Researcher: What surface does this binder cover?

Modeller: A patch of strands, loops and a little helix on a PilZ domain-containing protein from Alkalimarinus, mixing hydrophobic and charged side chains. The binder is a nanobody. Every structure and binding verdict here is computed, not measured.

Researcher: The target sequence is MPLAAEKRKHPRIKVSFDVEVRHPLNGVAHYQTRDMSDTGMFVISKASEIVAQEGEIVRVLIETASFVEPMTVDMRVVRHTSDGKALSFI

The starting nanobody is DVQLVESGGGVVQPGGSLRLSCVASGYTGRFLQMGWYRQAPGKEREKVAHILLASLTSYADSAKGRFTISRDESKNTVYLQMNSLRPEDTAAYYCRAYDGERDVIYWGQGTLVTVSS

Numbering runs sequentially along each chain, not by an antibody scheme. In the first round, is there any binding benefit from tyrosine in place of the binder's Leu32 and glycine in place of Tyr98?

Modeller: None; the pair is a predicted liability. Leu32 in CDR1 rests against target Ile13, and Tyr98 in CDR3 against target Ser66 and Phe67. The variant cannot be placed reliably, so its contacts offer no explanation. The starting design stays.

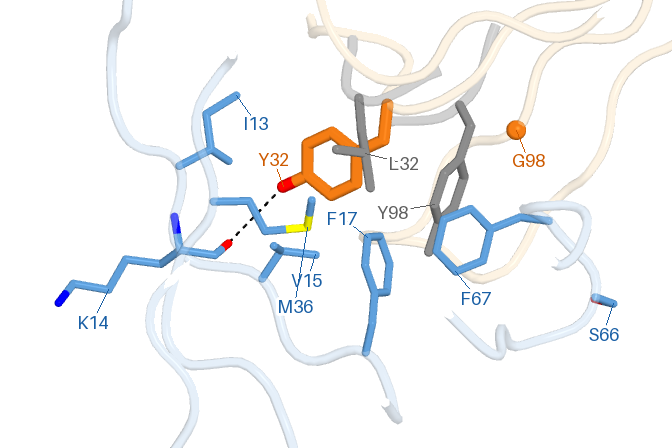
Tyrosine in place of Leu32 and glycine in place of Tyr98, with old side chains gray, new ones orange and target residues, including Ile13 and Phe67, blue. Throughout, dashed lines are the polar contacts of just the one model drawn; the discussion ignores those that don't recur across predictions.

Researcher: Would a variant with isoleucine in place of Leu53 and arginine in place of Ser58 beat the running best?

Modeller: Probably not; they are predicted to be even. In CDR2, Ile53 keeps target Met36 and Ser37 but trades Phe89 for Ile13. Arg58 forms a salt bridge with target Glu69, which serine only grazes. The new contacts bring no net gain, and neither substitution is kept.

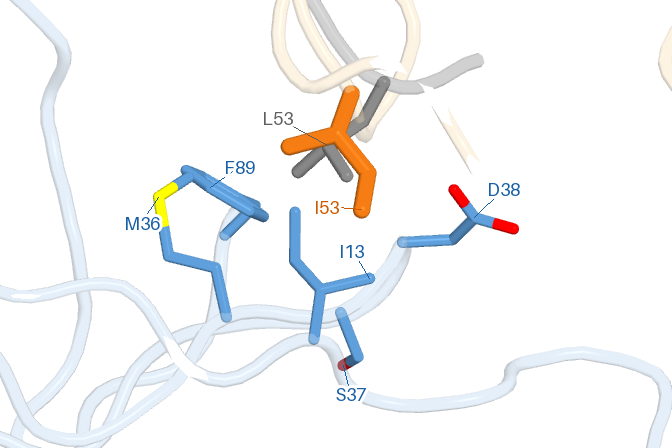
Isoleucine in place of Leu53, with target Ile13, Met36, Ser37 and Phe89.

Researcher: Is glutamate in place of Leu56, with aspartate in place of Tyr98, expected to enhance or reduce affinity?

Modeller: Expected to reduce it greatly. The original residues lie against target Phe89 and Phe67 respectively, and the variant has no dependable pose. Acids plausibly suit these aromatic surfaces poorly.

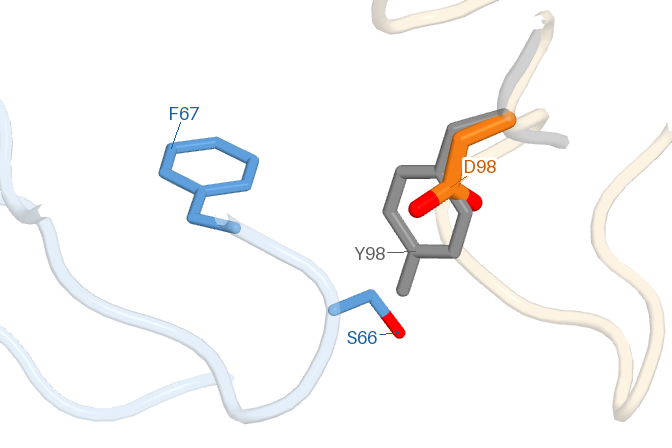
Aspartate in place of Tyr98, overlaid on the earlier design's pose, with target Ser66 and Phe67.

Researcher: Does glycine in place of Ala54, with proline in place of Leu56, strengthen the binder's hold?

Modeller: Yes, predicted binding strengthens, and this becomes the running best. Position 54 loses its backbone hydrogen bond to target Asp38, but Pro56 reaches target Val73 as well as Phe89, and binder Leu52 gains target Met36 and Phe89. The pair may reshape CDR2 to fit these hydrophobic residues, though neither substitution can take the credit alone.

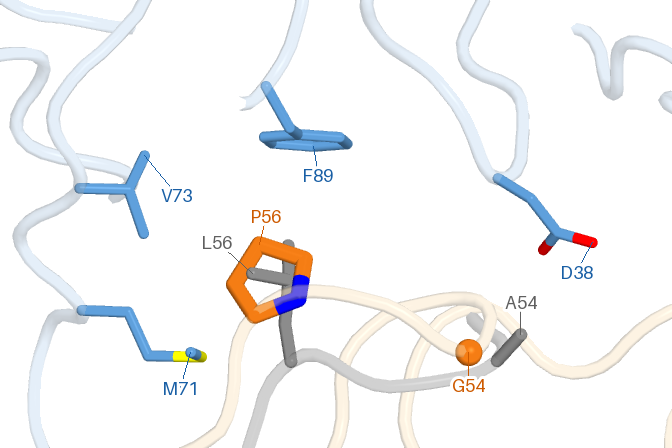
Glycine in place of Ala54 and proline in place of Leu56, with target Asp38, Val73 and Phe89.

Researcher: With glycine in place of Arg96, would the binder hold on more firmly?

Modeller: No, far less firmly, by prediction. Arg96 in CDR3 hydrogen-bonds to the backbone of target Ser66, whereas glycine merely brushes target Phe67. That probably removes an anchor on the helix.

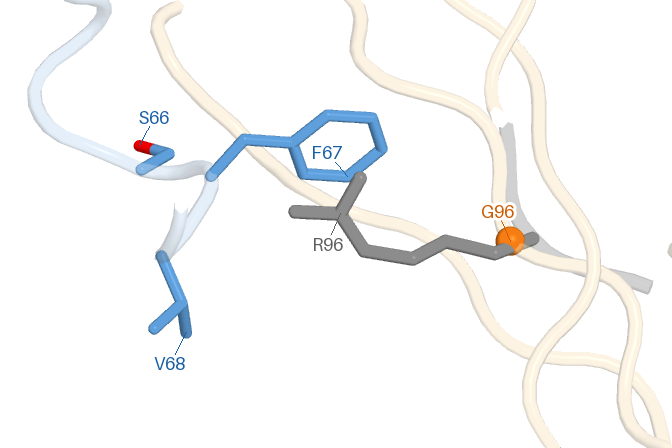
Glycine in place of Arg96, with target Ser66, Phe67 and Val68.

Researcher: Any binding benefit from asparagine in place of Gln33?

Modeller: None; it is a modelled liability. Gln33 in CDR1 meets target Phe67, while asparagine, one carbon shorter, seems unable to reach. Binder Tyr98 also loses that ring, and binder Asp103 loses its hydrogen bond to target Ser66.

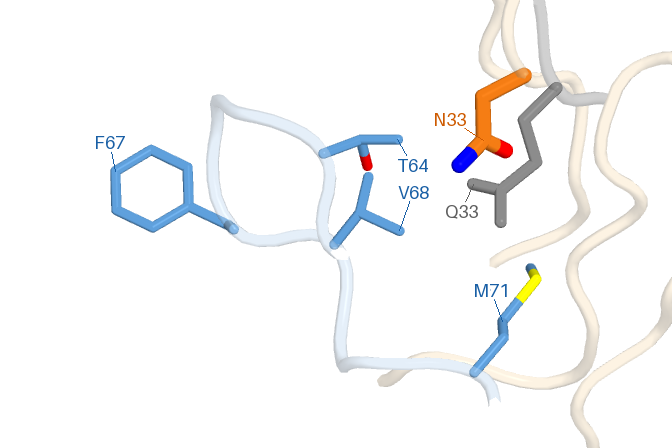
Asparagine in place of Gln33, with target Phe67 and Met71.

Researcher: If built, would a variant with isoleucine in place of Arg96 and alanine in place of Gly100 beat the running best?

Modeller: Probably not; it is predicted to fall short. Ala100 makes fuller contact with target Val15, but Ile96 has no lasting contact, and binder Gln33 loses target Phe67. The missing bond to target Ser66 may again matter.

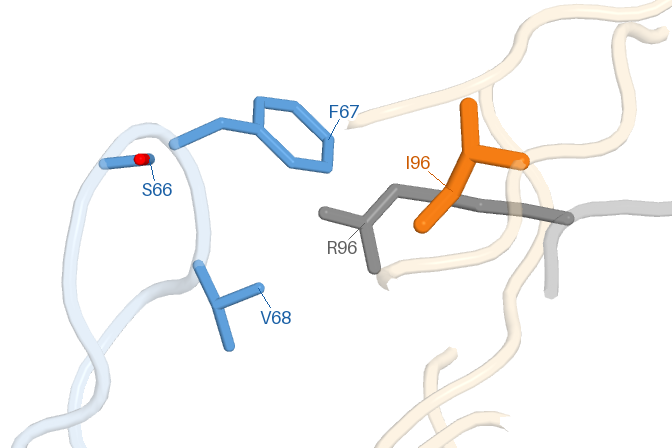
Isoleucine in place of Arg96, with target Ser66, Phe67 and Val68.

Researcher: Should tryptophan in place of Arg30, with threonine in place of Leu53, enhance or reduce affinity?

Modeller: It is expected to do neither. Position 30 in CDR1 exchanges a salt bridge with target Asp38 for packing against His10, Ile13 and Ser37. Thr53 keeps target Asp38 but gives up Ile13, Met36 and Ser37. Gains and losses may cancel, and the running best stands.

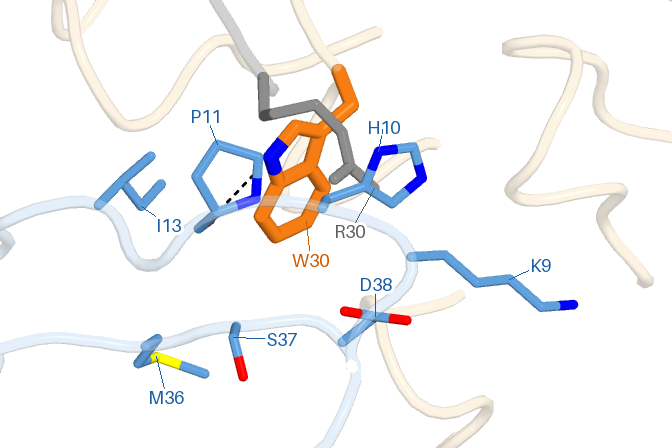
Tryptophan in place of Arg30, with target His10, Ile13, Ser37 and Asp38.

Researcher: Does leucine in place of Gln33 strengthen the hold?

Modeller: Yes, computed binding strengthens, and the substitution is kept. Both side chains touch target Phe67, but leucine offers the ring a hydrocarbon surface instead of a polar amide. That likely outweighs lost contacts, including binder Leu32's with target Ile13.

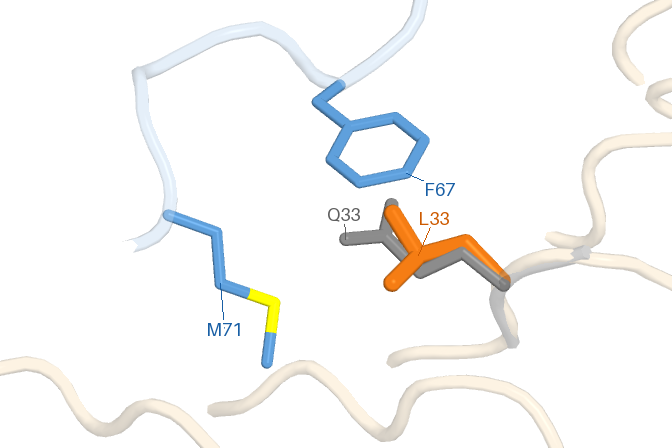
Leucine in place of Gln33, with target Phe67 and Met71.

Researcher: Given leucine in place of Tyr98 and arginine in place of Val104, would the binder grip more firmly?

Modeller: Yes, more firmly in the prediction, and both carry forward. Leu98 still covers target Ser66 and Phe67, though without tyrosine's hydrogen bond to that serine. Binder Leu32 regains target Ile13, and binder Glu101 settles against target Lys14. Position 104 has no stable contact either way, but an indirect contribution remains possible.

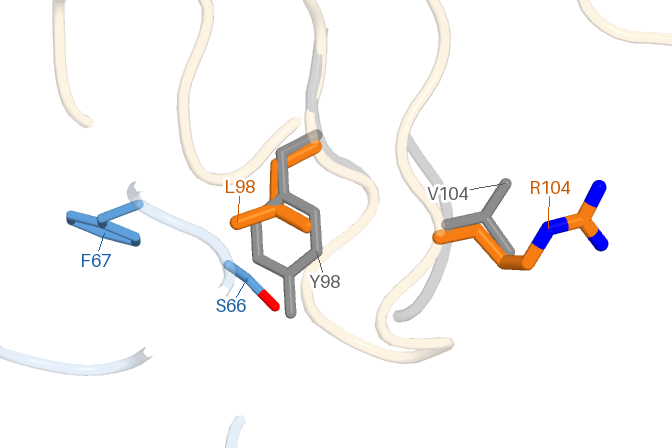
Leucine in place of Tyr98 and arginine in place of Val104, with target Ser66 and Phe67.

Researcher: Is there any benefit from valine in place of Pro56?

Modeller: None; it is a large predicted liability. Valine keeps target Phe89 but swaps Val73 for Met71, and binder Glu101 loses its packing and hydrogen bond with target Lys14. Since valine is also nonpolar, proline's ring shape or backbone restraint probably matters.

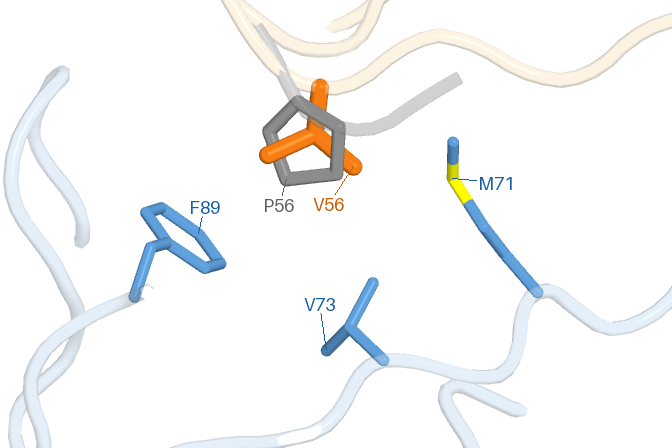
Valine in place of Pro56, with target Met71, Val73 and Phe89.

Researcher: Would a variant with glycine in place of Ser55 outdo the running best?

Modeller: Most likely, yes; it is predicted to bind better and takes over. Neither residue touches the target consistently. Binder Arg30 gains packing against target Pro11, while binder Ser58 loses target Met71, which hardly explains the result. Glycine may ease the turn in CDR2.

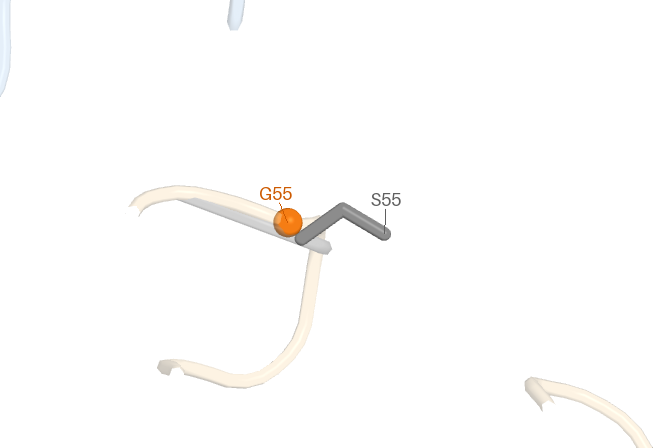
Glycine in place of Ser55, with no target residue near enough to draw.

Researcher: Does phenylalanine in place of Leu33 strengthen binding?

Modeller: No, modelled binding gets much weaker. Both residues meet target Phe67, so the contacts leave this unexplained. The larger, rigid ring may fit poorly where leucine sits comfortably.

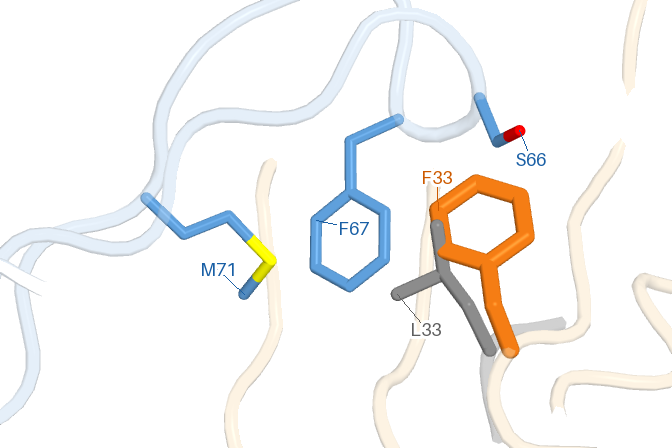
Phenylalanine in place of Leu33, with target Ser66, Phe67 and Met71.

Researcher: With serine in place of Asp103, would the hold be firmer?

Modeller: No, it is predicted to be far less firm. Asp103 in CDR3 hydrogen-bonds to target Ser66. The variant adopts a different pose, with Ser103 against target Ile90, suggesting that aspartate helps set the binder's orientation.

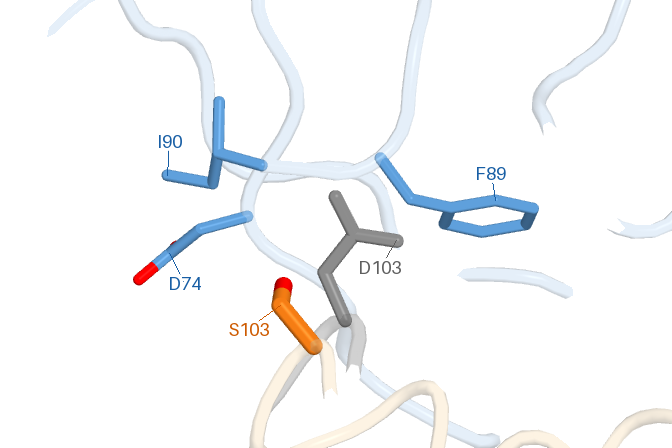
Serine in place of Asp103, with the old binder overlaid on the new pose beside target Asp74, Phe89 and Ile90.

Researcher: If the binder carried glutamate in place of Leu33 and isoleucine in place of Leu53, would it hold more firmly?

Modeller: No, much less firmly, as computed. Glu33 still meets target Phe67, while Ile53 keeps target Ile13, Met36 and Ser37 but drops Asp38. Burying a charge against the ring seems the likelier cause, since Ile53 is tolerated in an earlier pairing, but this round cannot separate them.

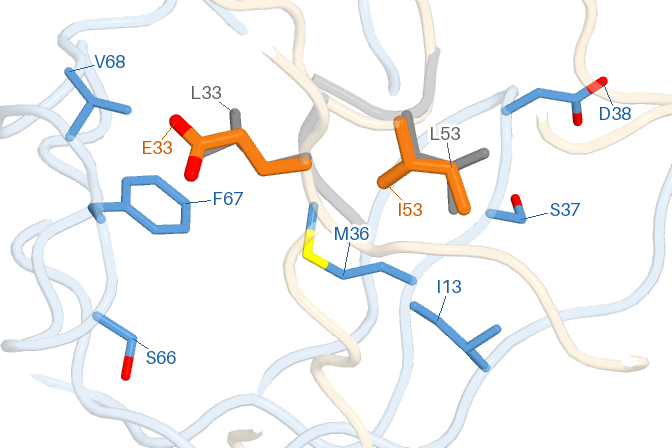
Glutamate in place of Leu33 and isoleucine in place of Leu53, with target Ile13, Met36, Asp38 and Phe67.

Researcher: Any binding benefit from tyrosine in place of Leu52 and phenylalanine in place of Ser58?

Modeller: None; they are a severe predicted liability. Leu52 nestles among target Met36, Phe67, Met71 and Phe89, while Ser58 only skims Met71. No trustworthy pose emerges for the variant, so crowding by the new rings is only a guess.

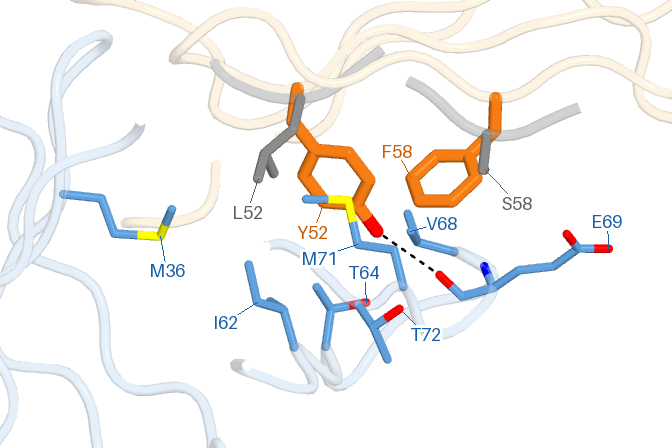
Tyrosine in place of Leu52 and phenylalanine in place of Ser58, with target Met36, Glu69 and Met71.

Researcher: Would alanine in place of Gly54, with isoleucine in place of Pro56, beat the running best?

Modeller: Probably not; the variant is predicted to fall far short. Ala54 presses against target Asp38 and Phe89, and Ile56 adds target Met71. However, binder Leu32 loses target Met36 and binder Leu52 loses target Phe89. Extra bulk or an altered loop shape may unseat those leucines.

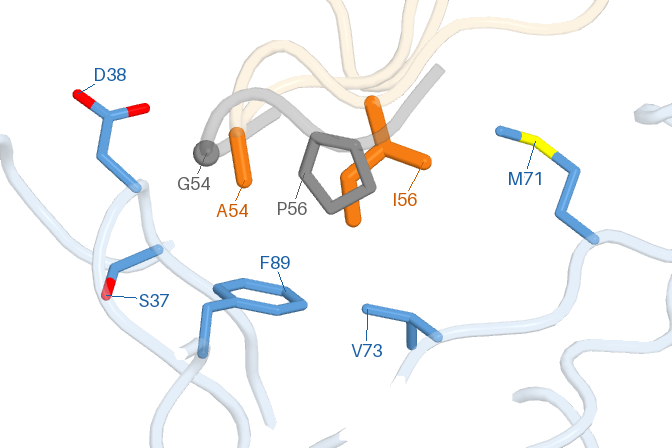
Alanine in place of Gly54 and isoleucine in place of Pro56, with target Asp38, Met71, Val73 and Phe89.

Researcher: Is glycine in place of Arg30, with phenylalanine in place of Thr57, expected to enhance or reduce affinity?

Modeller: Expected to reduce it sharply. Arg30 forms a salt bridge with target Asp38 and a hydrogen bond to the backbone of target Pro11, whereas glycine just grazes target Ile13. Position 57 scarcely reaches target Met71 either way, so losing arginine is the more plausible cause.

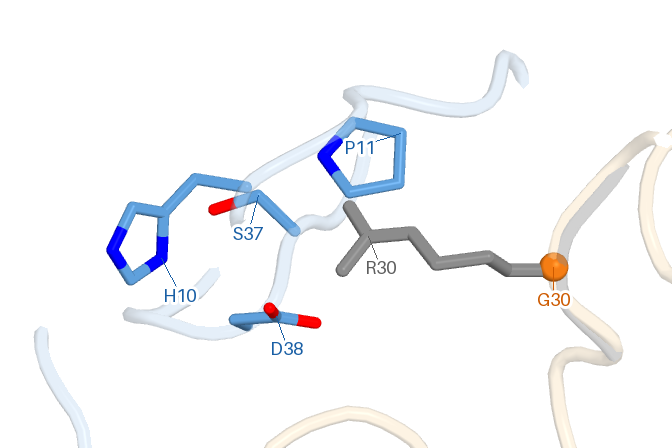
Glycine in place of Arg30, with target His10, Pro11, Ser37 and Asp38.

Researcher: Which design is best overall?

Modeller: The one combining Leu33, Gly54, Gly55, Pro56, Leu98 and Arg104. It is predicted to bind far better than the start, with a confidently modelled interface.

Its sequence is DVQLVESGGGVVQPGGSLRLSCVASGYTGRFLLMGWYRQAPGKEREKVAHILLGGPTSYADSAKGRFTISRDESKNTVYLQMNSLRPEDTAAYYCRALDGERDRIYWGQGTLVTVSS

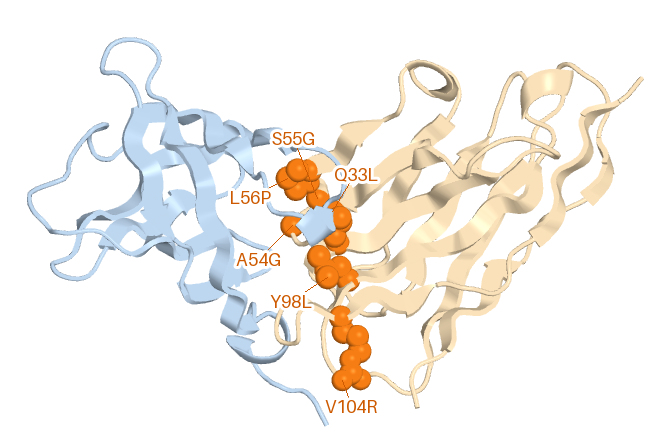
The whole final complex, with the target pale blue, the binder pale orange and side chains that differ from the start as orange spheres.

Researcher: What does this target want from a binder?

Modeller: The predictions favor a core of medium-sized aliphatic side chains. Binder leucines 32, 33, 52 and 98 gather around target Phe67, while binder Leu53 covers target Ile13 and Met36. In CDR2 they favor glycines at 54 and 55, followed by Pro56 against target Val73 and Phe89.

Around that core, they favor polar anchors: binder Arg96 and Asp103 on target Ser66, and binder Arg30 on target Pro11 and Asp38, although tryptophan at 30 is tolerated alongside Thr53. Binder Lys47 and Glu101 also engage target Glu69 and Lys14 respectively, but no round tests them.

They argue against shortening or removing the tested anchors, replacing Pro56, or putting asparagine or phenylalanine at binder position 33. Less certainly, because the substitutions come in pairs, they disfavor acids facing the target's phenylalanines and tyrosine at binder position 32 or 52.